Engineer: The target is the bacterial XisI protein: MNELEKYRSAIKVILTEYYEIANIQVTENREVEASDRLAFDETRDQYLWFRFGWEGKKQIKYIIMYLCIKNGKIWVETDATNFCVVDDLLSAGIPQSDIVLGFHHPSKRELTEFAIA

The starting nanobody, numbered sequentially rather than by an antibody scheme, is: EVQLVESGGGVVQPGGSLRLSCAASGFTDGITMMYWYRQAAGIERELIAIISALGRIAYVDSVKGRFTISRDNSENTMYLQMNSLRAEDTGLYYCASSLLLSTLSNPKEPDYWGQGTLVTVSS

This is the structural model for those sequences.
């Protein structure tokens, strides 16, 4: 398995596990018609966990977690969770130098040991 | 061929404890999610606990604080420790598993199921 295939597999595993854990409890509240979705585009290396639907009269449509691969590195673009996605990526054998904290403004990425780009 | 075999069910009084086991065999090197479901008579199966390959655990509210899921990595075995059992916990308990593949935009049922082990809570 080449390195890029390893990264794709790790992302799919992690997002799928988070999705399953976060959605273990089935809601019976009629005011909540929103549901979580996973969407993986391996051709363009875009990996999304998002929520879509309705909570009462409010439409819900937002990204919970968005990872992508750019130039051989995993970008954590959005993380609206309490999971430690970076720790799970490191545990899957992805080096710190191949992880970009995309949710940080570029000027703040220099303050970490993670990749700037 | 993947096989899941539950054991440890039985008859117990309210407030009692049981420990269920799920022995898994036939999996290749794939990463799996493992689940406990239960089914009371006349009701749909309900998911009650998850343990992931990454060691993340979740419970439904009805069993939190009373049930503990765990796994033995060396034996490919999952456990469910059930404490403070109540009459409403009576049912057939299933071990289930899914190989990790993308769960596209829809909910997905587990790929593999055990035969179930009966738990009866009565005085």
């Amino acid at each position: 398995m080449n390195e890029l295939e390893k990264y794709r597999s790790a992302i799919k595993v992690i997002l799928t596990e988070y999705y399953e854990i976060a959605n273990i409890q089935v809601t019976e509240n009629r005011e909540v018609e929103a549901s979580d979705r996973l969407a993986f585009d391996e051709t363009r290396d875009q990996y999304l966990w998002f929520r879509f639907g309705w909570e009462g009269k409010k439409q819900i449509k937002y990204i919970i977690m968005y990872l992508c691969i750019k130039n051989g590195k995993i970008w954590v673009e959005t993380d609206a969770t309490n999971f430690c996605v970076v720790d799970d990526l490191l545990s899957a054998g992805i080096p710190q130098s191949d992880i970009v904290l995309g949710f940080h403004h570029p000027s703040k990425r220099e303050l970490t040991e993670f990749a700037i780009a | 061929e993947v096989q899941l075999v539950e054991s440890g069910g039985g008859v117990v009084q309210p407030g009692g404890s049981l420990r269920l086991s799920c022995a898994a065999s036939g999996f290749t090197d794939g990463i799996t999610m493992m689940y406990w479901y239960r089914q009371a008579a006349g009701i749909e199966r309900e998911l009650i606990a998850i343990i992931s390959a990454l060691g993340r655990i979740a419970y439904v509210d009805s069993v939190k604080g009373r049930f503990t899921i765990s796994r033995d990595n060396s034996e490919n075995t999952m456990y469910l420790q059930m404490n403070s059992l109540r009459a409403e916990d009576t049912g057939l308990y299933y071990c289930a598993s899914s190989l990790l593949l993308s769960t596209l935009s829809n909910p997905k049922e587990p790929d593999y199921w055990g035969q179930g082990t009966l738990v009866t809570v009565s005085s």

Analyst: All structures and binding outcomes here are computational estimates, and none has been measured.

Engineer: What does L54Y do in the binder's CDR2?

Analyst: It is computed to be unfavorable. Leu54 rests against the target's Glu17 and Asp88. Tyrosine may fit that space poorly, but the design has no reliable pose to show why. The starting sequence remains the template, the best design so far.

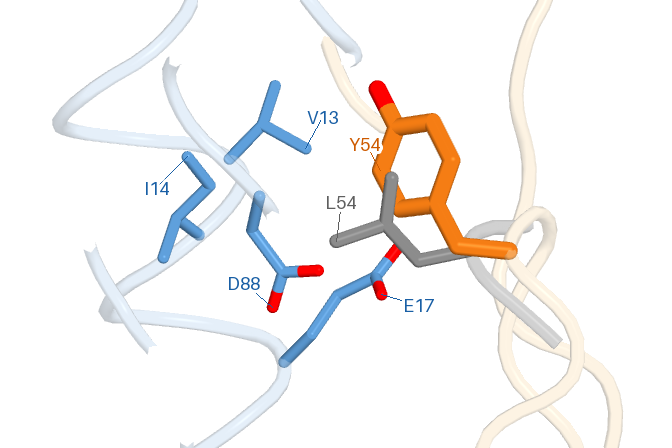
L54Y overlaid on the earlier pose, with the old side chain gray, the new one orange, and target Val13, Ile14, Glu17 and Asp88 blue. Here and below, any dashes link polar atoms that lie close in one sampled model; only those that persist from model to model count as bonds in the text.

Engineer: What about M33L in CDR1 together with A58I in CDR2?

Analyst: That design is far less likely to bind, by the model. In the template, Met33 lies against target Glu17 and Glu20, and Ala58 against Ile21 and Ile24. The variant cannot be placed with confidence, and neither substitution can be blamed alone. Both are dropped.

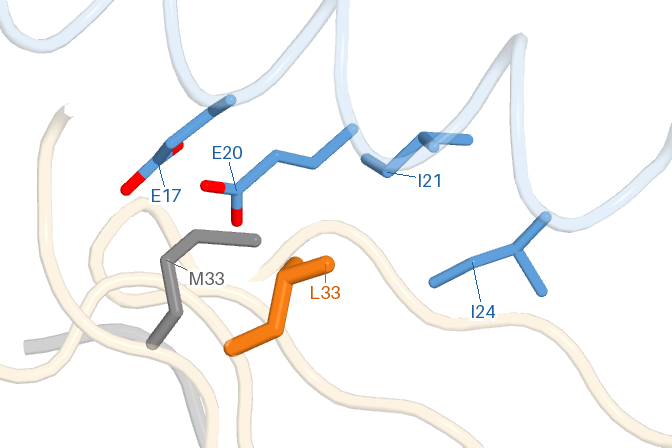
M33L beside target Glu17, Glu20, Ile21 and Ile24.

Engineer: How does I31N in CDR1 fare?

Analyst: The modelled interface is essentially unchanged. Ile31 makes a hydrophobic contact with target Val13, which the polar asparagine only grazes, so that contact seems to contribute little. The template keeps isoleucine.

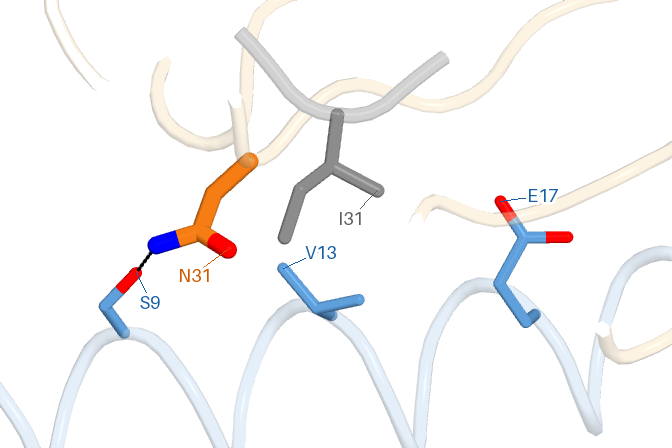
I31N near target Ser9, Val13 and Glu17.

Engineer: And R56H with Y59H, both in CDR2?

Analyst: The pair is predicted to stabilize the complex and enters the template. Like arginine, His56 sits against target Tyr18, Ile21 and Phe83, but a hydrogen bond to Asp88 replaces the salt bridge. Binder position 59 only brushes target Ile24 either way, and binder Val60 loses contact with Gln25. A compact polar ring may suit the partly aromatic patch, though the two substitutions are not separated.

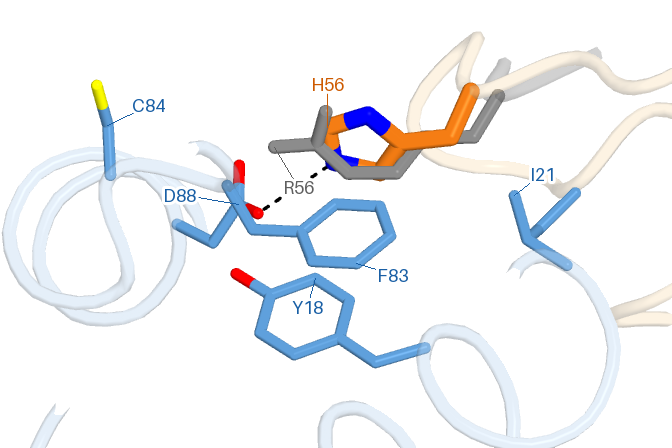
R56H among target Tyr18, Ile21, Phe83, Cys84 and Asp88.

Engineer: What happens with S52G in the same loop?

Analyst: The modelled interface improves. Ser52 touches target Glu17 and hydrogen-bonds to it, while glycine hardly reaches it. In exchange, the backbones of binder Leu54 and Gly55 gain hydrogen bonds to Glu17, and Leu54 meets target Ile14. Removing the side chain probably lets the loop settle around the carboxylate. Gly52 is carried forward.

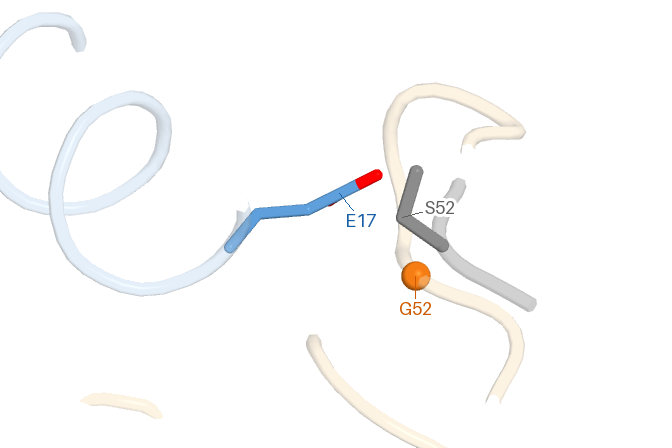
S52G beside target Glu17.

Engineer: What does A58I do on its own?

Analyst: It is predicted to destabilize the complex, so Ala58 stays. Isoleucine keeps target Ile21 but trades Ile24 for Gln25. Binder Leu47 also loses Ile24, and binder Ile50 loses Glu20 and Ile21, although Leu101 in CDR3 gains target Thr16. The branched side chain appears to disturb its neighbors' packing.

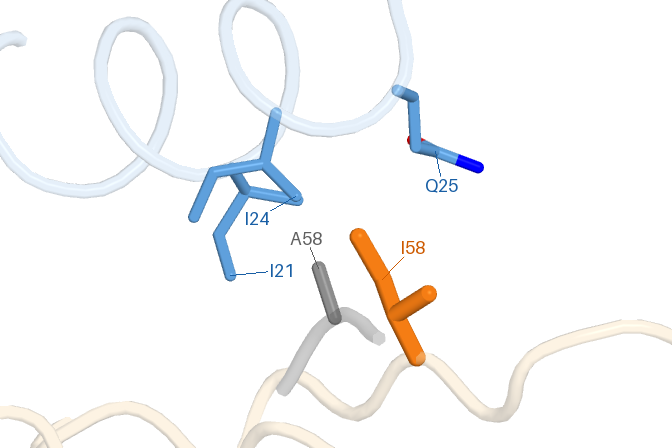
A58I with target Ile21, Ile24 and Gln25.

Engineer: Suppose G52S is combined with L104N in CDR3?

Analyst: The combination is computed to be unfavorable and is set aside. Serine regains its hydrogen bond to target Glu17, but the backbone bonds from binder Leu54 and Gly55 disappear, as does Leu54's contact with target Ile14. Asn104 gives up leucine's contact with target Phe40 and finds no steady partner, while binder Leu101 picks up Ser9. Either substitution could account for the decline.

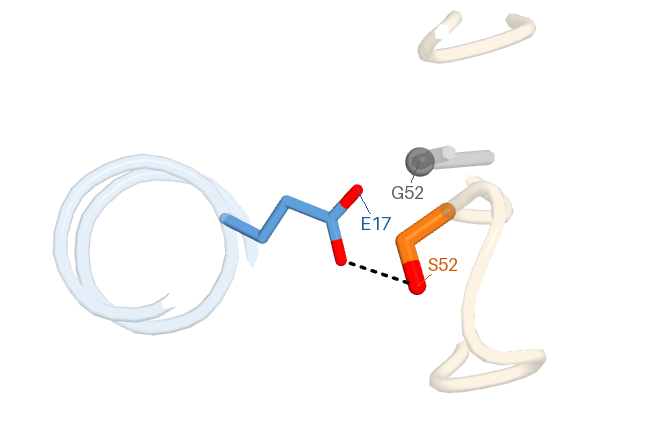
G52S next to target Glu17.

Engineer: How about M33I in CDR1?

Analyst: This design is more likely to bind, by the model, and becomes the template. Methionine touches target Glu17 and Glu20, whereas isoleucine touches only Glu20. In CDR3, Leu101 gains target Thr16 and Thr103 gains Glu20. The shorter, stiffer side chain may let that loop sit closer to the target helix.

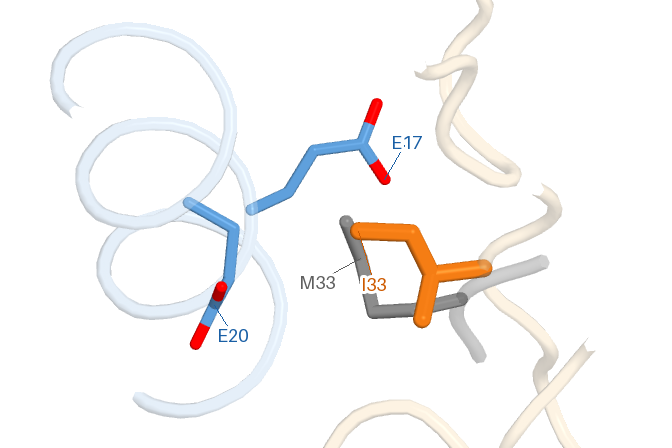
M33I beside target Glu17 and Glu20.

Engineer: What is the effect of G52H?

Analyst: The modelled interface deteriorates sharply. Gly52 lies just within reach of target Glu17 and Ile21, and the histidine design has no dependable pose. A ring here plausibly crowds the loop where it approaches Glu17. Glycine stays.

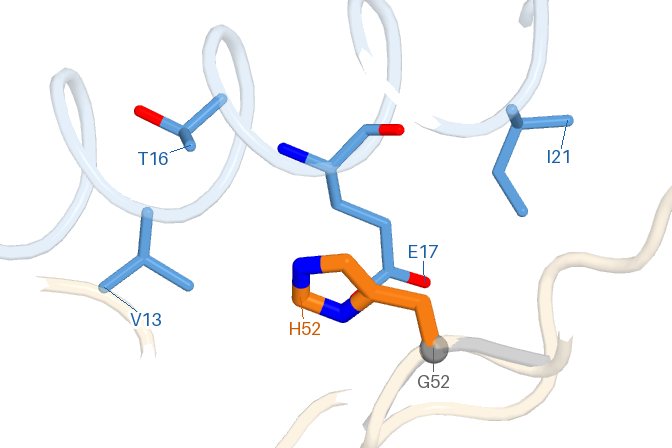
G52H overlaid on the earlier pose, with target Val13, Thr16, Glu17 and Ile21.

Engineer: And I31L together with L54D?

Analyst: They are predicted to destabilize the complex severely, and neither is kept. In the template, Ile31 touches target Val13, while Leu54 lies against Ile14 and Glu17 and bonds to Glu17 through its backbone. No trustworthy pose emerges for the variant. Aspartate would replace a hydrophobic contact with negative charge near target Glu17 and Asp88, a plausible cost, but I31L may contribute too.

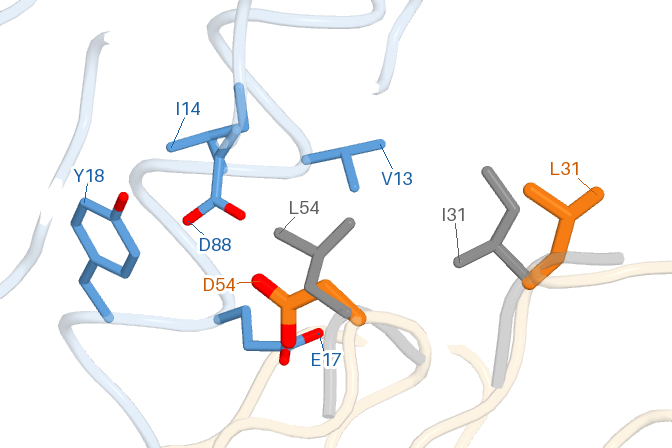
L54D and I31L overlaid on the earlier pose, with target Val13, Ile14, Glu17, Tyr18 and Asp88.

Engineer: What does H59M change?

Analyst: It is computed to be roughly neutral. Histidine and methionine both merely skim target Ile24, which suggests this side chain has little role at the interface. The template retains His59.

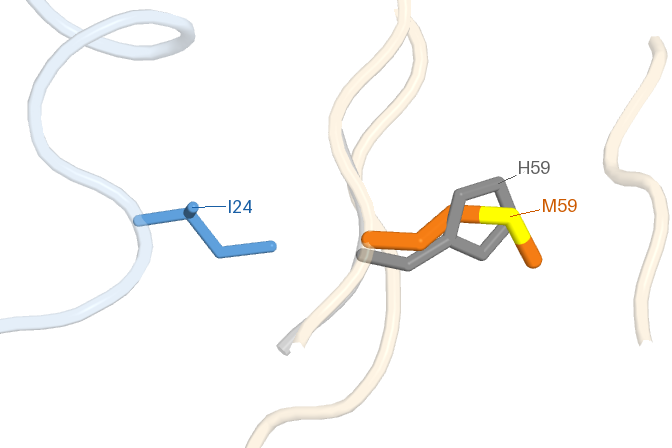
H59M near target Ile24.

Engineer: And I50V in CDR2?

Analyst: The design is about as likely to bind as the template, by the model. Valine is one carbon smaller yet still meets target Ile21 and Ile24, apparently preserving the hydrophobic fit. Ile50 is retained.

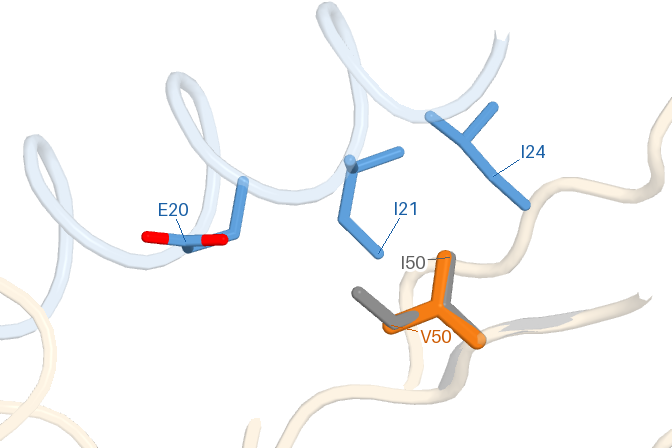
I50V with target Glu20, Ile21 and Ile24.

Engineer: What about A53G plus A58V?

Analyst: The modelled interface deteriorates, so both alanines stay. Binder position 53 keeps its backbone hydrogen bond to target Glu17, and position 58 still meets Ile21 and Ile24. The contacts do not explain the decline or show which substitution causes it.

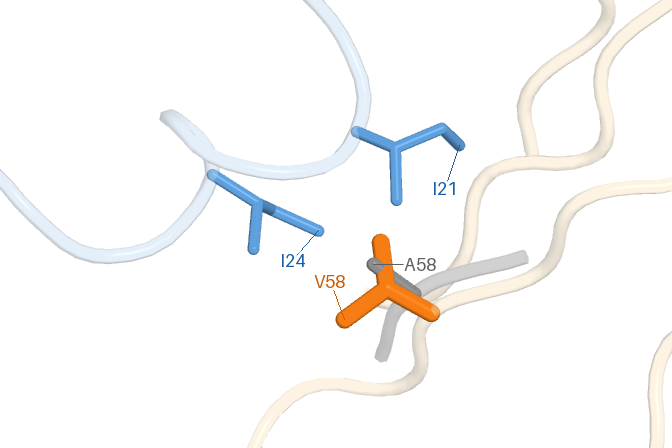
A58V beside target Ile21 and Ile24.

Engineer: How does G52S fare alone in this template?

Analyst: It makes the design less likely to bind, by the model, and is not kept. Serine again hydrogen-bonds to target Glu17, but binder His56 loses both its packing and its backbone bond to that residue. Binder Leu54 shifts from target Ile14 to Asp88. This supports the idea that a side chain at 52 interferes with the loop's fit around Glu17.

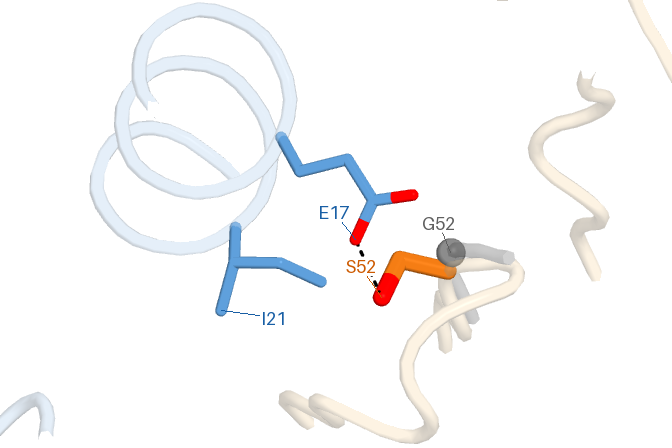
G52S with target Glu17 and Ile21.

Engineer: What happens next door with A53R?

Analyst: The substitution is computed to be unfavorable, and Ala53 remains. The backbone hydrogen bond to target Glu17 persists, but arginine gains no salt bridge despite its opposite charge. The unchanged contacts leave the penalty unexplained.

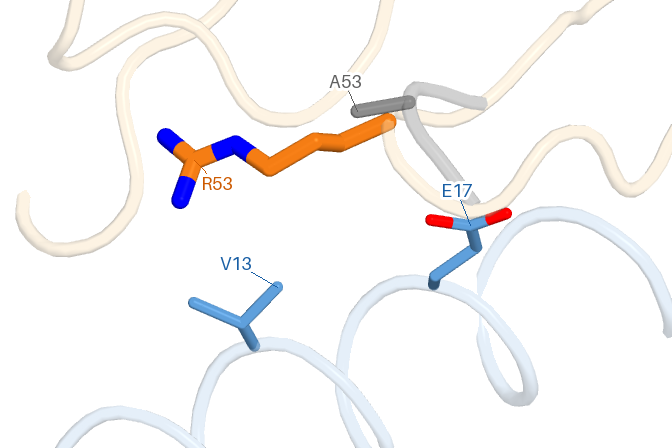
A53R near target Val13 and Glu17.

Engineer: And A53Y combined with A58W?

Analyst: The pair is predicted to leave the complex about as stable, and the template stands. Tyr53 keeps the backbone bond to target Glu17, while Trp58 holds Ile24 but loses Ile21. Binder Leu47 and Val60 lose target Ile24, binder His56 loses Ile21, and binder Leu54 gains Asp88. Large rings are tolerated together here, so size alone cannot explain the other results at these positions.

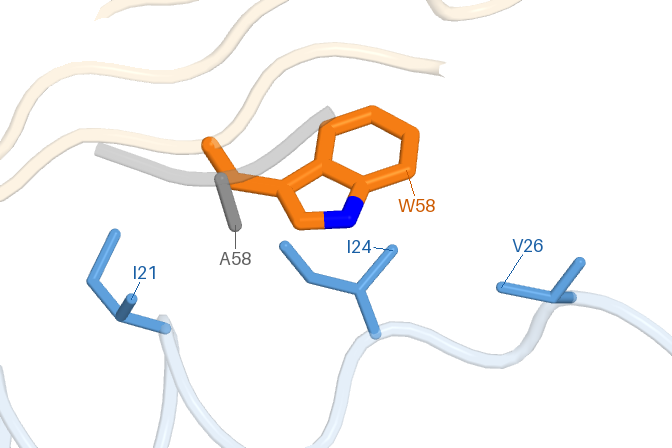
A58W with target Ile21, Ile24 and Val26.

Engineer: What about A58S with L100F in CDR3?

Analyst: That pair is computed to be strongly unfavorable and is dropped. Ser58 keeps target Ile21 and Ile24 and adds a hydrogen bond to the Ile21 backbone. Binder Leu100 spans target Val13, Thr16 and Glu17, but phenylalanine reaches only Val13, and binder Leu101 loses Lys12, Val13 and Thr16. The ring may pry CDR3 away from the helix, though its effect is not isolated from the serine's.

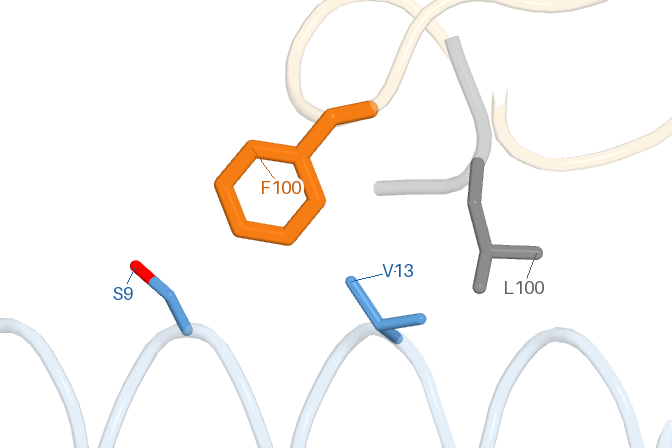
L100F with the old binder overlaid on the new pose, near target Ser9 and Val13.

Engineer: Which design ranks highest overall?

Analyst: The template carrying M33I, S52G, R56H and Y59H. By the model, it is far more likely to bind than the starting nanobody, and its interface is predicted with confidence. Its sequence is: EVQLVESGGGVVQPGGSLRLSCAASGFTDGITIMYWYRQAAGIERELIAIIGALGHIAHVDSVKGRFTISRDNSENTMYLQMNSLRAEDTGLYYCASSLLLSTLSNPKEPDYWGQGTLVTVSS

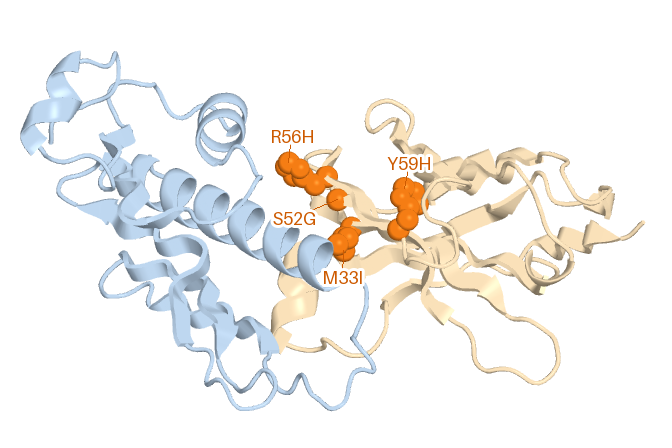
The whole final complex, with the target pale blue, the binder pale orange and the side chains that differ from the start as orange spheres.

Engineer: So what does this target want from a binder?

Analyst: The predictions favor a CDR2 whose backbone, from positions 53 to 56, hydrogen-bonds to target Glu17, with glycine at 52 apparently making room. They favor leucine at 54 against target Ile14. Histidine at 56, introduced alongside His59, covers target Tyr18, Ile21 and Phe83 and bonds to Asp88.

Around that center, the favored side chains are mostly aliphatic. Binder Leu47, Ile50, Ala58 and Val60 cover the patch formed by target Ile21 and Ile24, and the binder's Asp61 backbone bonds to Gln25. Binder Ile33 and Thr103 meet target Glu20, while CDR3 leucines 100, 101 and 104 together cover target Lys12, Val13, Thr16 and Phe40. Binder positions 31, 50 and 59 tolerate some change.

The predictions argue against serine or histidine at 52, arginine at 53, tyrosine at 54 and isoleucine at 58. Aspartate at 54 and phenylalanine at 100 are also suspect, though each appears only in a pair. An added side-chain hydrogen bond is not favored when it costs the surrounding loop its fit.